Design review of a nanobody against an HTH LytTR-type domain-containing protein

The target is an HTH LytTR-type domain-containing protein from Bacteroidota: MQKEKIYIQSQTGISFLDIKDILYCVAEGNYTKIMMTDNSSYIVSKHLKKIEEQLPAPIFFRCHRSWIINLNHVKEMCRNQKHTLIMNNHEAIKLSVRNIAKFRKTIDLCFNSFKN

The starting nanobody, numbered sequentially along the chain, is: QVQLQESGGGLVQAGGSLRLTCALSERTDNILAMGWFRQPPGKEREFVASLRLVVIGTHYTDSVKGRFTISRDNAENTLYLQMNSLKTEDTAVYYCAAKFRNTSDPDTATIYWGQGTQVTVSS

In silico complex, binder last:
Amino acid sequence: MQKEKIYIQSQTGISFLDIKDILYCVAEGNYTKIMMTDNSSYIVSKHLKKIEEQLPAPIFFRCHRSWIINLNHVKEMCRNQKHTLIMNNHEAIKLSVRNIAKFRKTIDLCFNSFKN
Amino acid sequence: QVQLQESGGGLVQAGGSLRLTCALSERTDNILAMGWFRQPPGKEREFVASLRLVVIGTHYTDSVKGRFTISRDNAENTLYLQMNSLKTEDTAVYYCAAKFRNTSDPDTATIYWGQGTQVTVSS
């Protein structure tokens, strides 16, 4: 992994987070919750867009206006009317319709190593 | 433009080991995958190993599984191929490849190739 850590400011101070351990980020009112793979979380007083700017693309993908997911922790994509992403922790996260084409292109680029 | 420089090739006895190195001319966060290919004498270039960098994973052609290991040093922007238990049929020119996400069109990618390094395995 090219970058290994980011840092955030929480109520307890500065936290250094391993990129591989971030599961997703979700907007909750005026805060962003950063969910970790060990079920711990961090609350940051910043909008989701500001958190997105700190995260390496395309590892982190904005799949919904309220959600950023780590592609390394996506288990599957269910092809129903709402297109749901199942994370490795079994949570279901909505992939907004406007992002379906971009998600497919991103997955093709990231998984198909040396194909066009 | 990014340039790739392979090194570490040479002449080695069957059963021996070599480590190939591929240095990228620039550090960048746009790398999606890196890999090794080889061209045996009189044959077409064939896939050897790859390392995905965004969705982490490795893949090896069947003939090298368990003998070759692909790895990367993020700090030095360098790709490695550790080749153990070498066989005469591993003789080839080995090429490094890197797949970059295009900054102007991030839904597309460009693949860059090195010039190759010769590996010769003698019996």
């Amino acid at each position: 992994m090219q970058k290994e850590k980011i840092y955030i400011q929480s109520q307890t101070g500065i936290s250094f987070l391993d990129i591989k351990d971030i599961l997703y980020c979700v907007a909750e009112g005026n805060y962003t919750k950063i969910m970790m793979t060990d079920n711990s979380s961090y609350i940051v007083s910043k909008h989701l867009k500001k958190i997105e700017e700190q995260l390496p693309a395309p590892i982190f993908f904005r799949c919904h206006r309220s959600w950023i997911i780590n592609l390394n922790h996506v288990k599957e994509m269910c092809r129903n009317q709402k297109h749901t992403l199942i994370m490795n922790n079994h949570e279901a996260i909505k992939l907004s319709v406007r992002n379906i084409a971009k998600f497919r292109k991103t997955i093709d680029l990231c998984f198909n190593s040396f194909k066009n | 433009q990014v340039q790739l420089q392979e090194s570490g090739g040479g002449l080695v006895q069957a059963g021996g080991s070599l480590r190939l190195t591929c240095a990228l001319s620039e550090r960048t966060d746009n790398i999606l995958a890196m890999g090794w290919f080889r061209q045996p004498p009189g044959k077409e270039r064939e896939f050897v190993a790859s390392l995905r960098l965004v969705v982490i994973g490795t893949h090896y052609t069947d003939s090298v599984k368990g003998r070759f290991t692909i790895s990367r040093d993020n700090a030095e922007n360098t790709l490695y191929l550790q080749m153990n238990s070498l066989k005469t049929e591993d003789t080839a020119v080995y090429y490094c490849a890197a797949k970059f996400r295009n900054t102007s069109d991030p839904d597309t990618a460009t693949i860059y190739w090195g010039q190759g390094t010769q590996v010769t395995v003698s019996s």

All structures and outcomes described here are computed predictions, not measurements.

The first candidate carries K99F/A109K in CDR3. Binder K99 hydrogen-bonds to the backbone of target L109, N112 and S113 and rests against S113, while binder A109 only grazes target L109. The modelled interaction gets much weaker, and the starting design remains the current lead. No reliable binding geometry emerges. Phenylalanine cannot replace lysine's side-chain hydrogen bonds, a likely cause, although A109K may contribute.

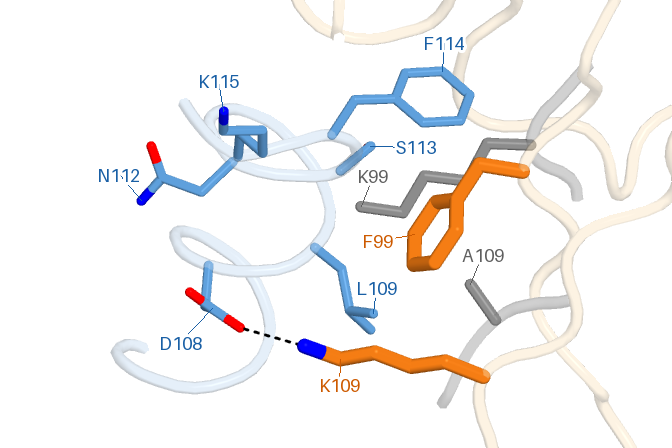
K99F/A109K near target L109, N112 and S113, with old side chains gray, new ones orange and target residues blue. These views use one predicted model apiece and draw its polar contacts as dashes; only those that persist from model to model count as bonds in the text.

G35S/R52Y changes a CDR1 glycine at the edge of target F114 and a CDR2 arginine lying against target F111. The calculation strongly disfavors the pair and cannot place the binder with confidence. A rigid ring may fit poorly where the flexible arginine lies, or serine may crowd the space beside F114.

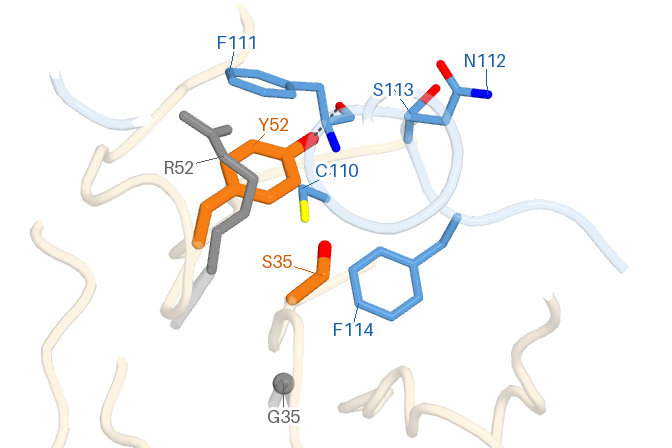
G35S/R52Y beside target residues C110 through F114.

In M34Q/P106S, the original binder residues only brush the target, M34 at F114 and P106 at L109. The modelled interaction is essentially unchanged. The replacements keep those marginal contacts, suggesting that neither side chain contributes much.

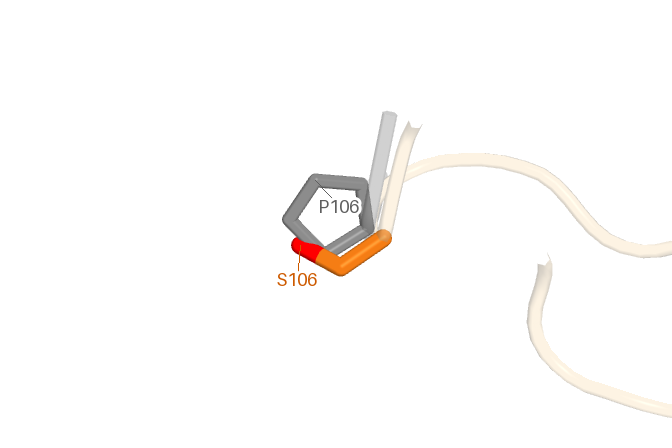
P106S, with no target residue near enough to draw.

Next comes V54I/R101Q. Binder V54 sits against target P58, I59 and C110 and makes a backbone hydrogen bond to target N72, while R101 in CDR3 leans on target P58. The calculation shows no real preference, so neither mutation is kept. I54 adds target L71, Q101 retains P58, binder R52 reaches target C110, and the N72 bond shifts to binder V55. This hydrophobic patch seems to accommodate the extra carbon without clear benefit.

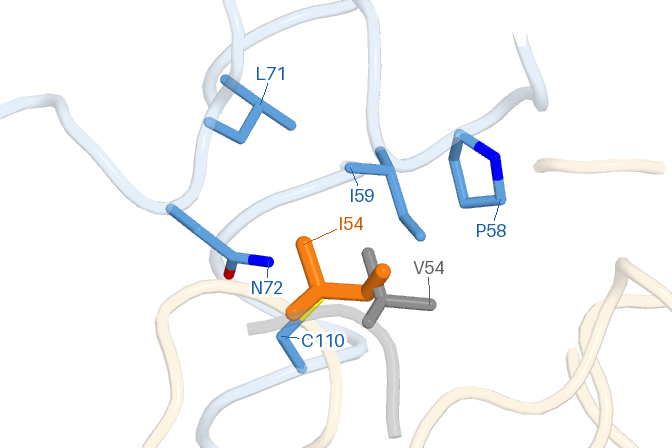
V54I among target P58, I59, L71, N72 and C110.

T28Y/D29S alters two CDR1 residues that skim target Q2, with D29 also near target A57. The result is level with the current lead. Y28 finds no lasting contact and S29 still skims Q2, so the added ring apparently goes unused.

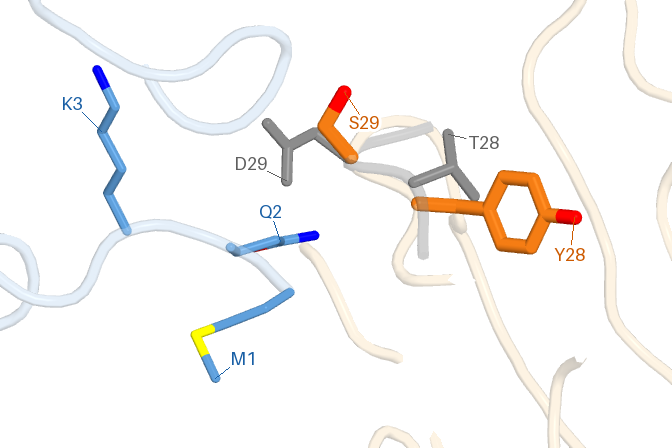
T28Y/D29S near target M1, Q2 and K3.

G35S/V54S puts serine in place of both the glycine near target F114 and the valine against target P58, I59 and C110. The modelled interaction gets weaker, with no dependable structure for the complex. A small polar residue probably covers the valine's hydrophobic patch poorly, though G35S could also be responsible.

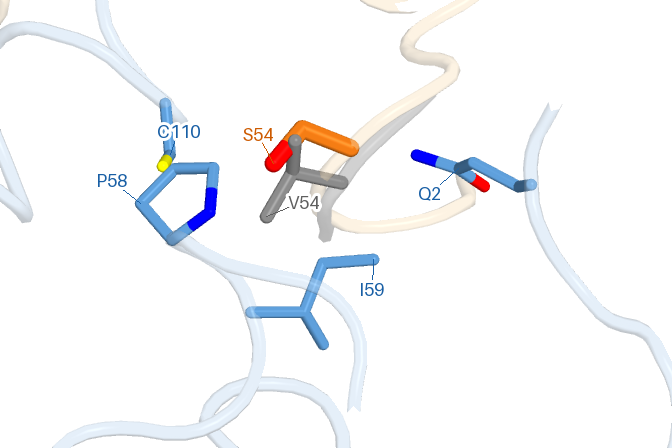
V54S with target Q2, P58, I59 and C110.

D29S/G35F changes light contacts in CDR1, from D29 to target Q2 and A57 and from G35 to target F114. This candidate is disfavored by the calculation. S29 stays peripheral, while F35 presses on target S113 and F114 and binder A33 loses its F114 contact. Binder R27 and V54 gain target M1 and L71, respectively. The ring may disturb existing packing, but the contacts do not clearly explain the decline.

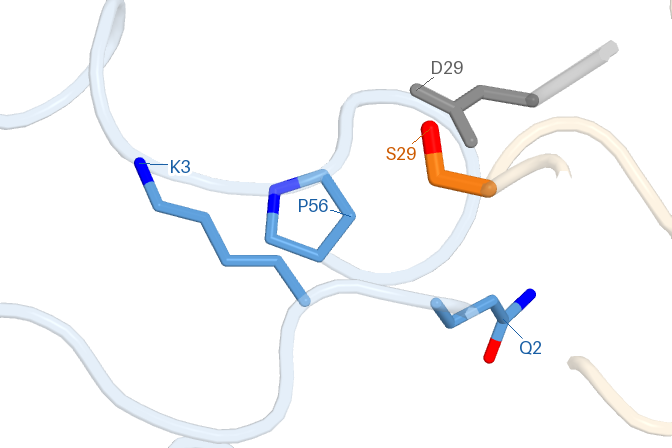
D29S beside target Q2, K3 and P56.

L32T/R52E replaces the binder leucine against target L109 and the arginine against target F111. Here the modelled interaction gets far weaker, and the binder's placement becomes uncertain. Threonine offers less hydrophobic surface, and glutamate shortens the side chain and reverses its charge; either could be costly.

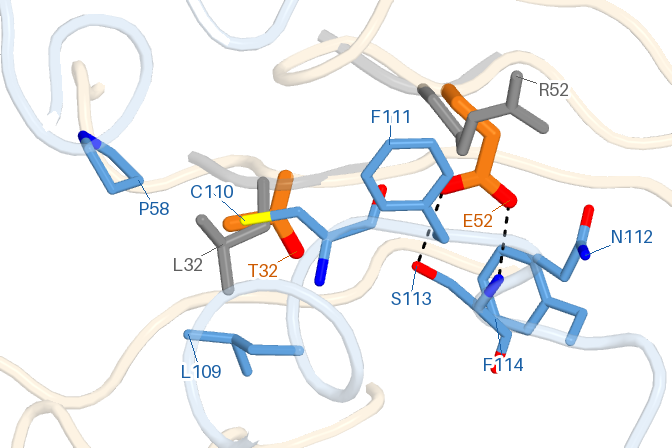
L32T/R52E with target P58 and residues L109 through F114.

D29S/I31L involves two CDR1 residues on the fringe of target Q2. The prediction hardly moves. S29 now grazes target P56 and P58, L31 has no stable partner, and the hydrogen bond to target N72 passes from binder V54 to V55. These loose CDR1 contacts appear dispensable.

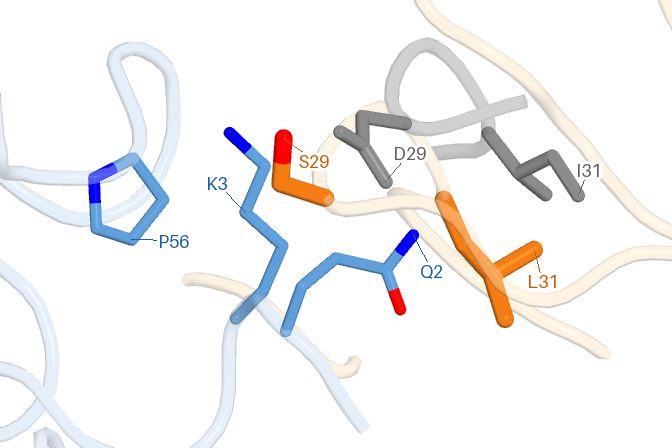
D29S/I31L near target Q2, K3 and P56.

D107E/I111L makes two conservative changes in CDR3, where D107 forms a salt bridge with target K105 and I111 contacts target F114. The calculation neither favors nor disfavors them. Both interactions survive, presumably because the negative charge and the aliphatic surface are preserved.

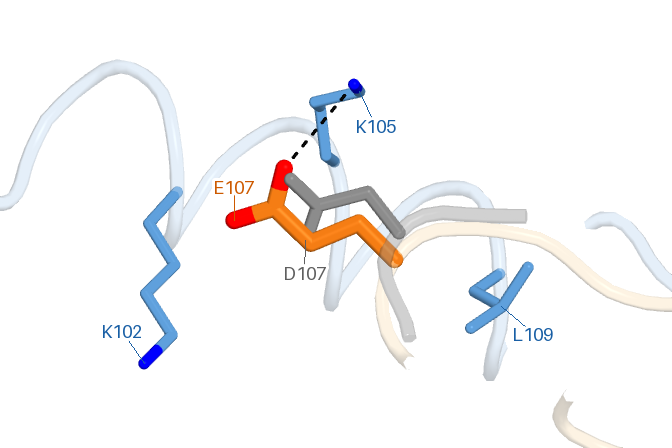
D107E with target K102, K105 and L109.

In V55R/T108W, binder V55 starts against target L71 and F111, and binder T108 just reaches target L109. The pair is heavily disfavored by the calculation, which yields no trustworthy arrangement. Placing a charge among hydrophobic residues is a plausible penalty, as is the bulk of tryptophan.

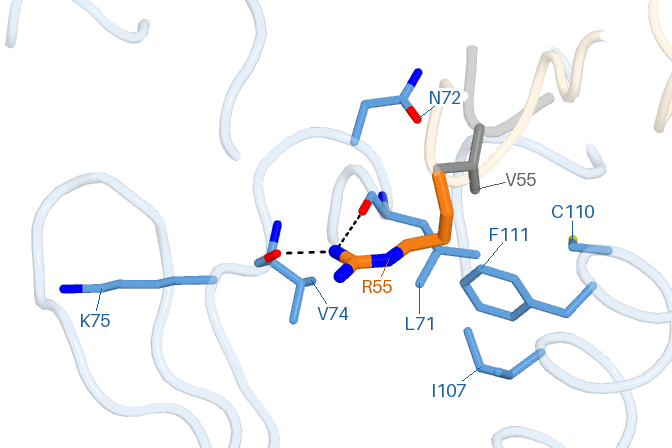
V55R among target L71, N72, I107, C110 and F111.

S50V/A98V concerns target F114, which CDR2 residue S50 contacts and CDR3 residue A98 touches lightly. The modelled interaction holds steady. Each valine reproduces its predecessor's contact, suggesting that the serine hydroxyl is not needed.

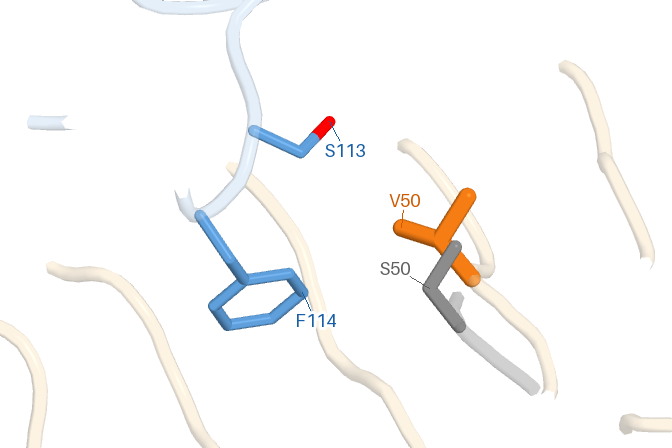
S50V beside target S113 and F114.

N30G/S50I changes that same serine along with a CDR1 asparagine that has no regular target contact. The computed outcome matches the current lead. G30 brushes target A57 and P58, I50 stays on target F114, and binder V54 picks up target L71. More hydrophobic bulk at position 50 seems to add little.

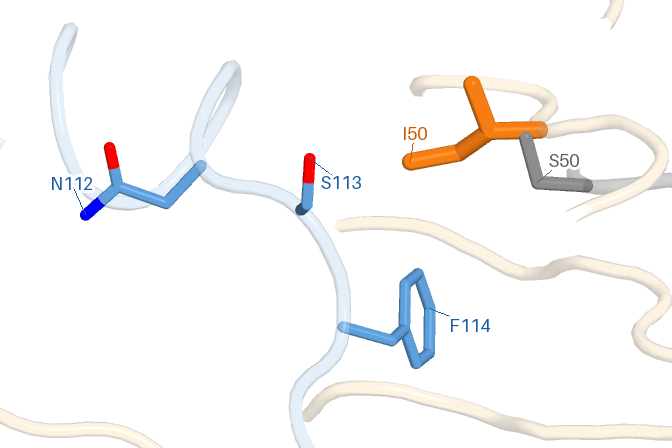
S50I with target N112, S113 and F114.

S50Y/A98T again replaces the binder serine on target F114 and the alanine at its margin. No appreciable change is predicted. Y50 spans target S113 and F114, while T98 remains marginal. Position 50 thus appears permissive, accepting small, branched and aromatic residues.

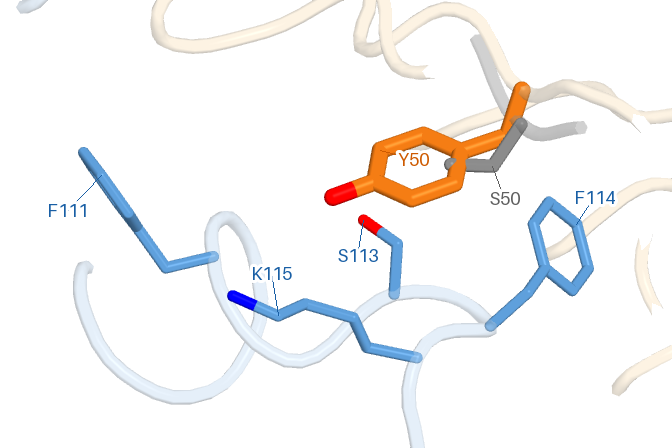
S50Y near target F111, S113, F114 and K115.

R52Q/R101L removes the binder arginines resting on target F111 and P58, respectively. The modelled interaction gets weaker, and no well-defined complex results. Since position 101 tolerates glutamine in V54I/R101Q, suspicion falls on losing R52, though leucine at 101 is not tested alone.

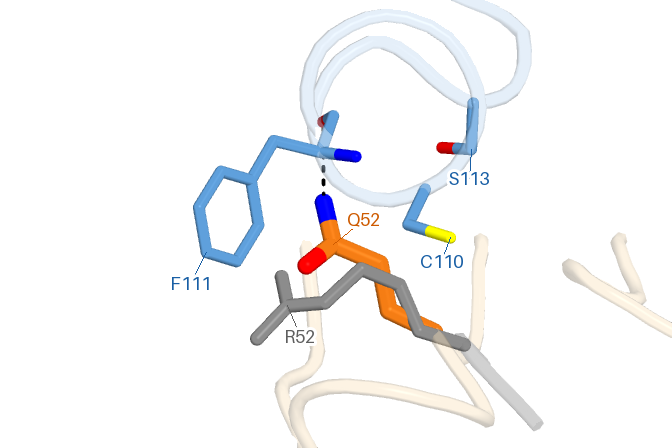
R52Q beside target C110, F111 and S113.

R52M/T108W exchanges the arginine on target F111 and the threonine bordering target L109 for hydrophobic residues. The calculation disfavors this by a wide margin and leaves the binding geometry unresolved. Every candidate lacking R52 fares poorly, hinting that its length and charged tip matter. However, both candidates containing T108W also fall sharply, so the causes cannot be separated.

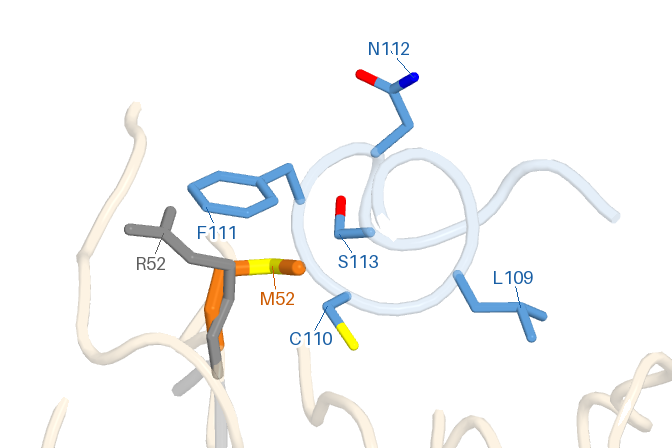
R52M with target residues L109 through S113.

V55F/R101Q changes the CDR2 valine against target L71 and F111 and the CDR3 arginine on target P58. The modelled interaction gets much stronger, and this candidate becomes the current lead. F55 keeps the valine's partners, extends to target F103, I107 and C110, and hydrogen-bonds through its backbone to target N72. Q101 only grazes target P58 and L109, while binder R27 and D29 gain hydrogen bonds to the backbone of target Q2. The likeliest explanation is that the ring fills a hydrophobic recess that valine only partly occupies. That fits the outcome with arginine at 55, although V55F is not isolated from R101Q.

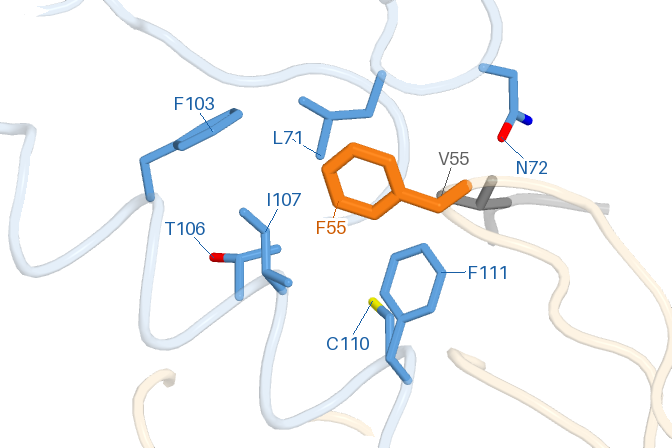
V55F among target L71, N72, F103, I107, C110 and F111.

On this new background comes R27F/V54I. CDR1 residue R27 touches target M1 and hydrogen-bonds to the backbone of M1 and Q2, while binder V54 now covers target P58, I59, L71 and C110. The pair is favored by the calculation and is carried forward into the current lead. F27 lies against target Q2 and pairs backbone to backbone with M1 and Q2; I54 keeps the valine's partners. Binder framework residue N74 gains contacts with target M1 and Q2, as binder D29 gives up its M1 contact and Q2 hydrogen bond. Since V54I brings no gain in its earlier pairing, a better fit around the target's N-terminus may be responsible, but either mutation could contribute.

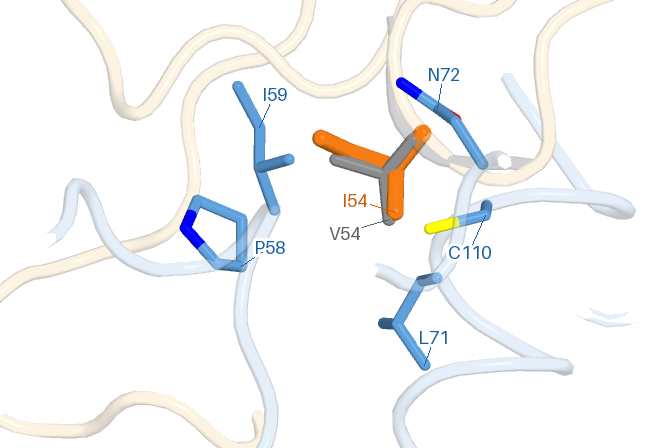
V54I with target P58, I59, L71, N72 and C110.

I56H/Q101F replaces a CDR2 isoleucine that contacts target N72 and bonds to it through the backbone, together with the glutamine on target P58. The modelled interaction gets far weaker, so the current lead stands. F101 touches target P58 and L109, but H56 has no persistent contact. Binder L53 also loses its hydrogen bond to target N72, and binder F27 and T28 lose theirs to target Q2. Histidine may unsettle CDR2, or the new phenylalanine may shift the binder as a whole.

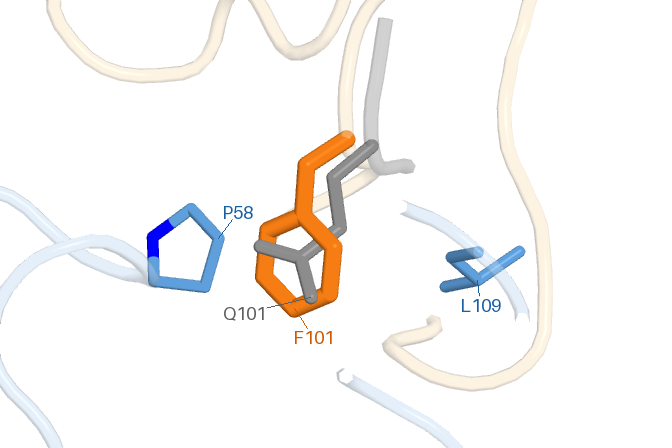
Q101F beside target P58 and L109.

The best design overall is R27F/V54I/V55F/R101Q, with a confidently predicted interface and a modelled interaction much stronger than at the start: QVQLQESGGGLVQAGGSLRLTCALSEFTDNILAMGWFRQPPGKEREFVASLRLIFIGTHYTDSVKGRFTISRDNAENTLYLQMNSLKTEDTAVYYCAAKFQNTSDPDTATIYWGQGTQVTVSS

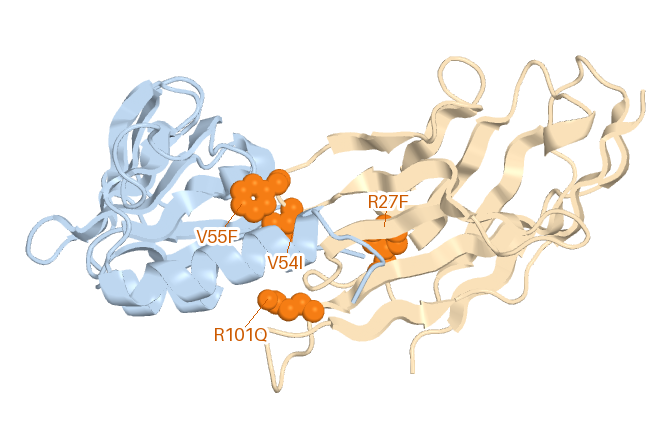
The final complex, with the target pale blue, the binder pale orange and the mutated side chains as orange spheres.

For this target, the predictions favor a hydrophobic CDR2 tip. Phenylalanine at binder position 55 reaches target L71, F103, I107, C110 and F111, and valine or isoleucine at 54 covers target P58 and I59. The backbones of binder L53, F55 and I56 hold target N72. Around them, the favored designs retain R52 against target F111, L32 against target L109, K99 bonded to the target backbone at L109 and N112, and an acidic residue at 107 facing target K105. Binder F37, A97 and an aliphatic residue at 111 surround target F114, while F27 and framework N74 engage the target's N-terminus.

The predictions tolerate varied residues at binder position 50 and, on the starting background, the changes tried at 28 through 31. They disfavor candidates that replace R52 or K99, put polar or charged side chains at 32 or 54 through 56, enlarge G35, or introduce tryptophan at 108 or leucine or phenylalanine at 101. Each of these cautions rests on paired mutations, so the contribution of any single position remains an inference.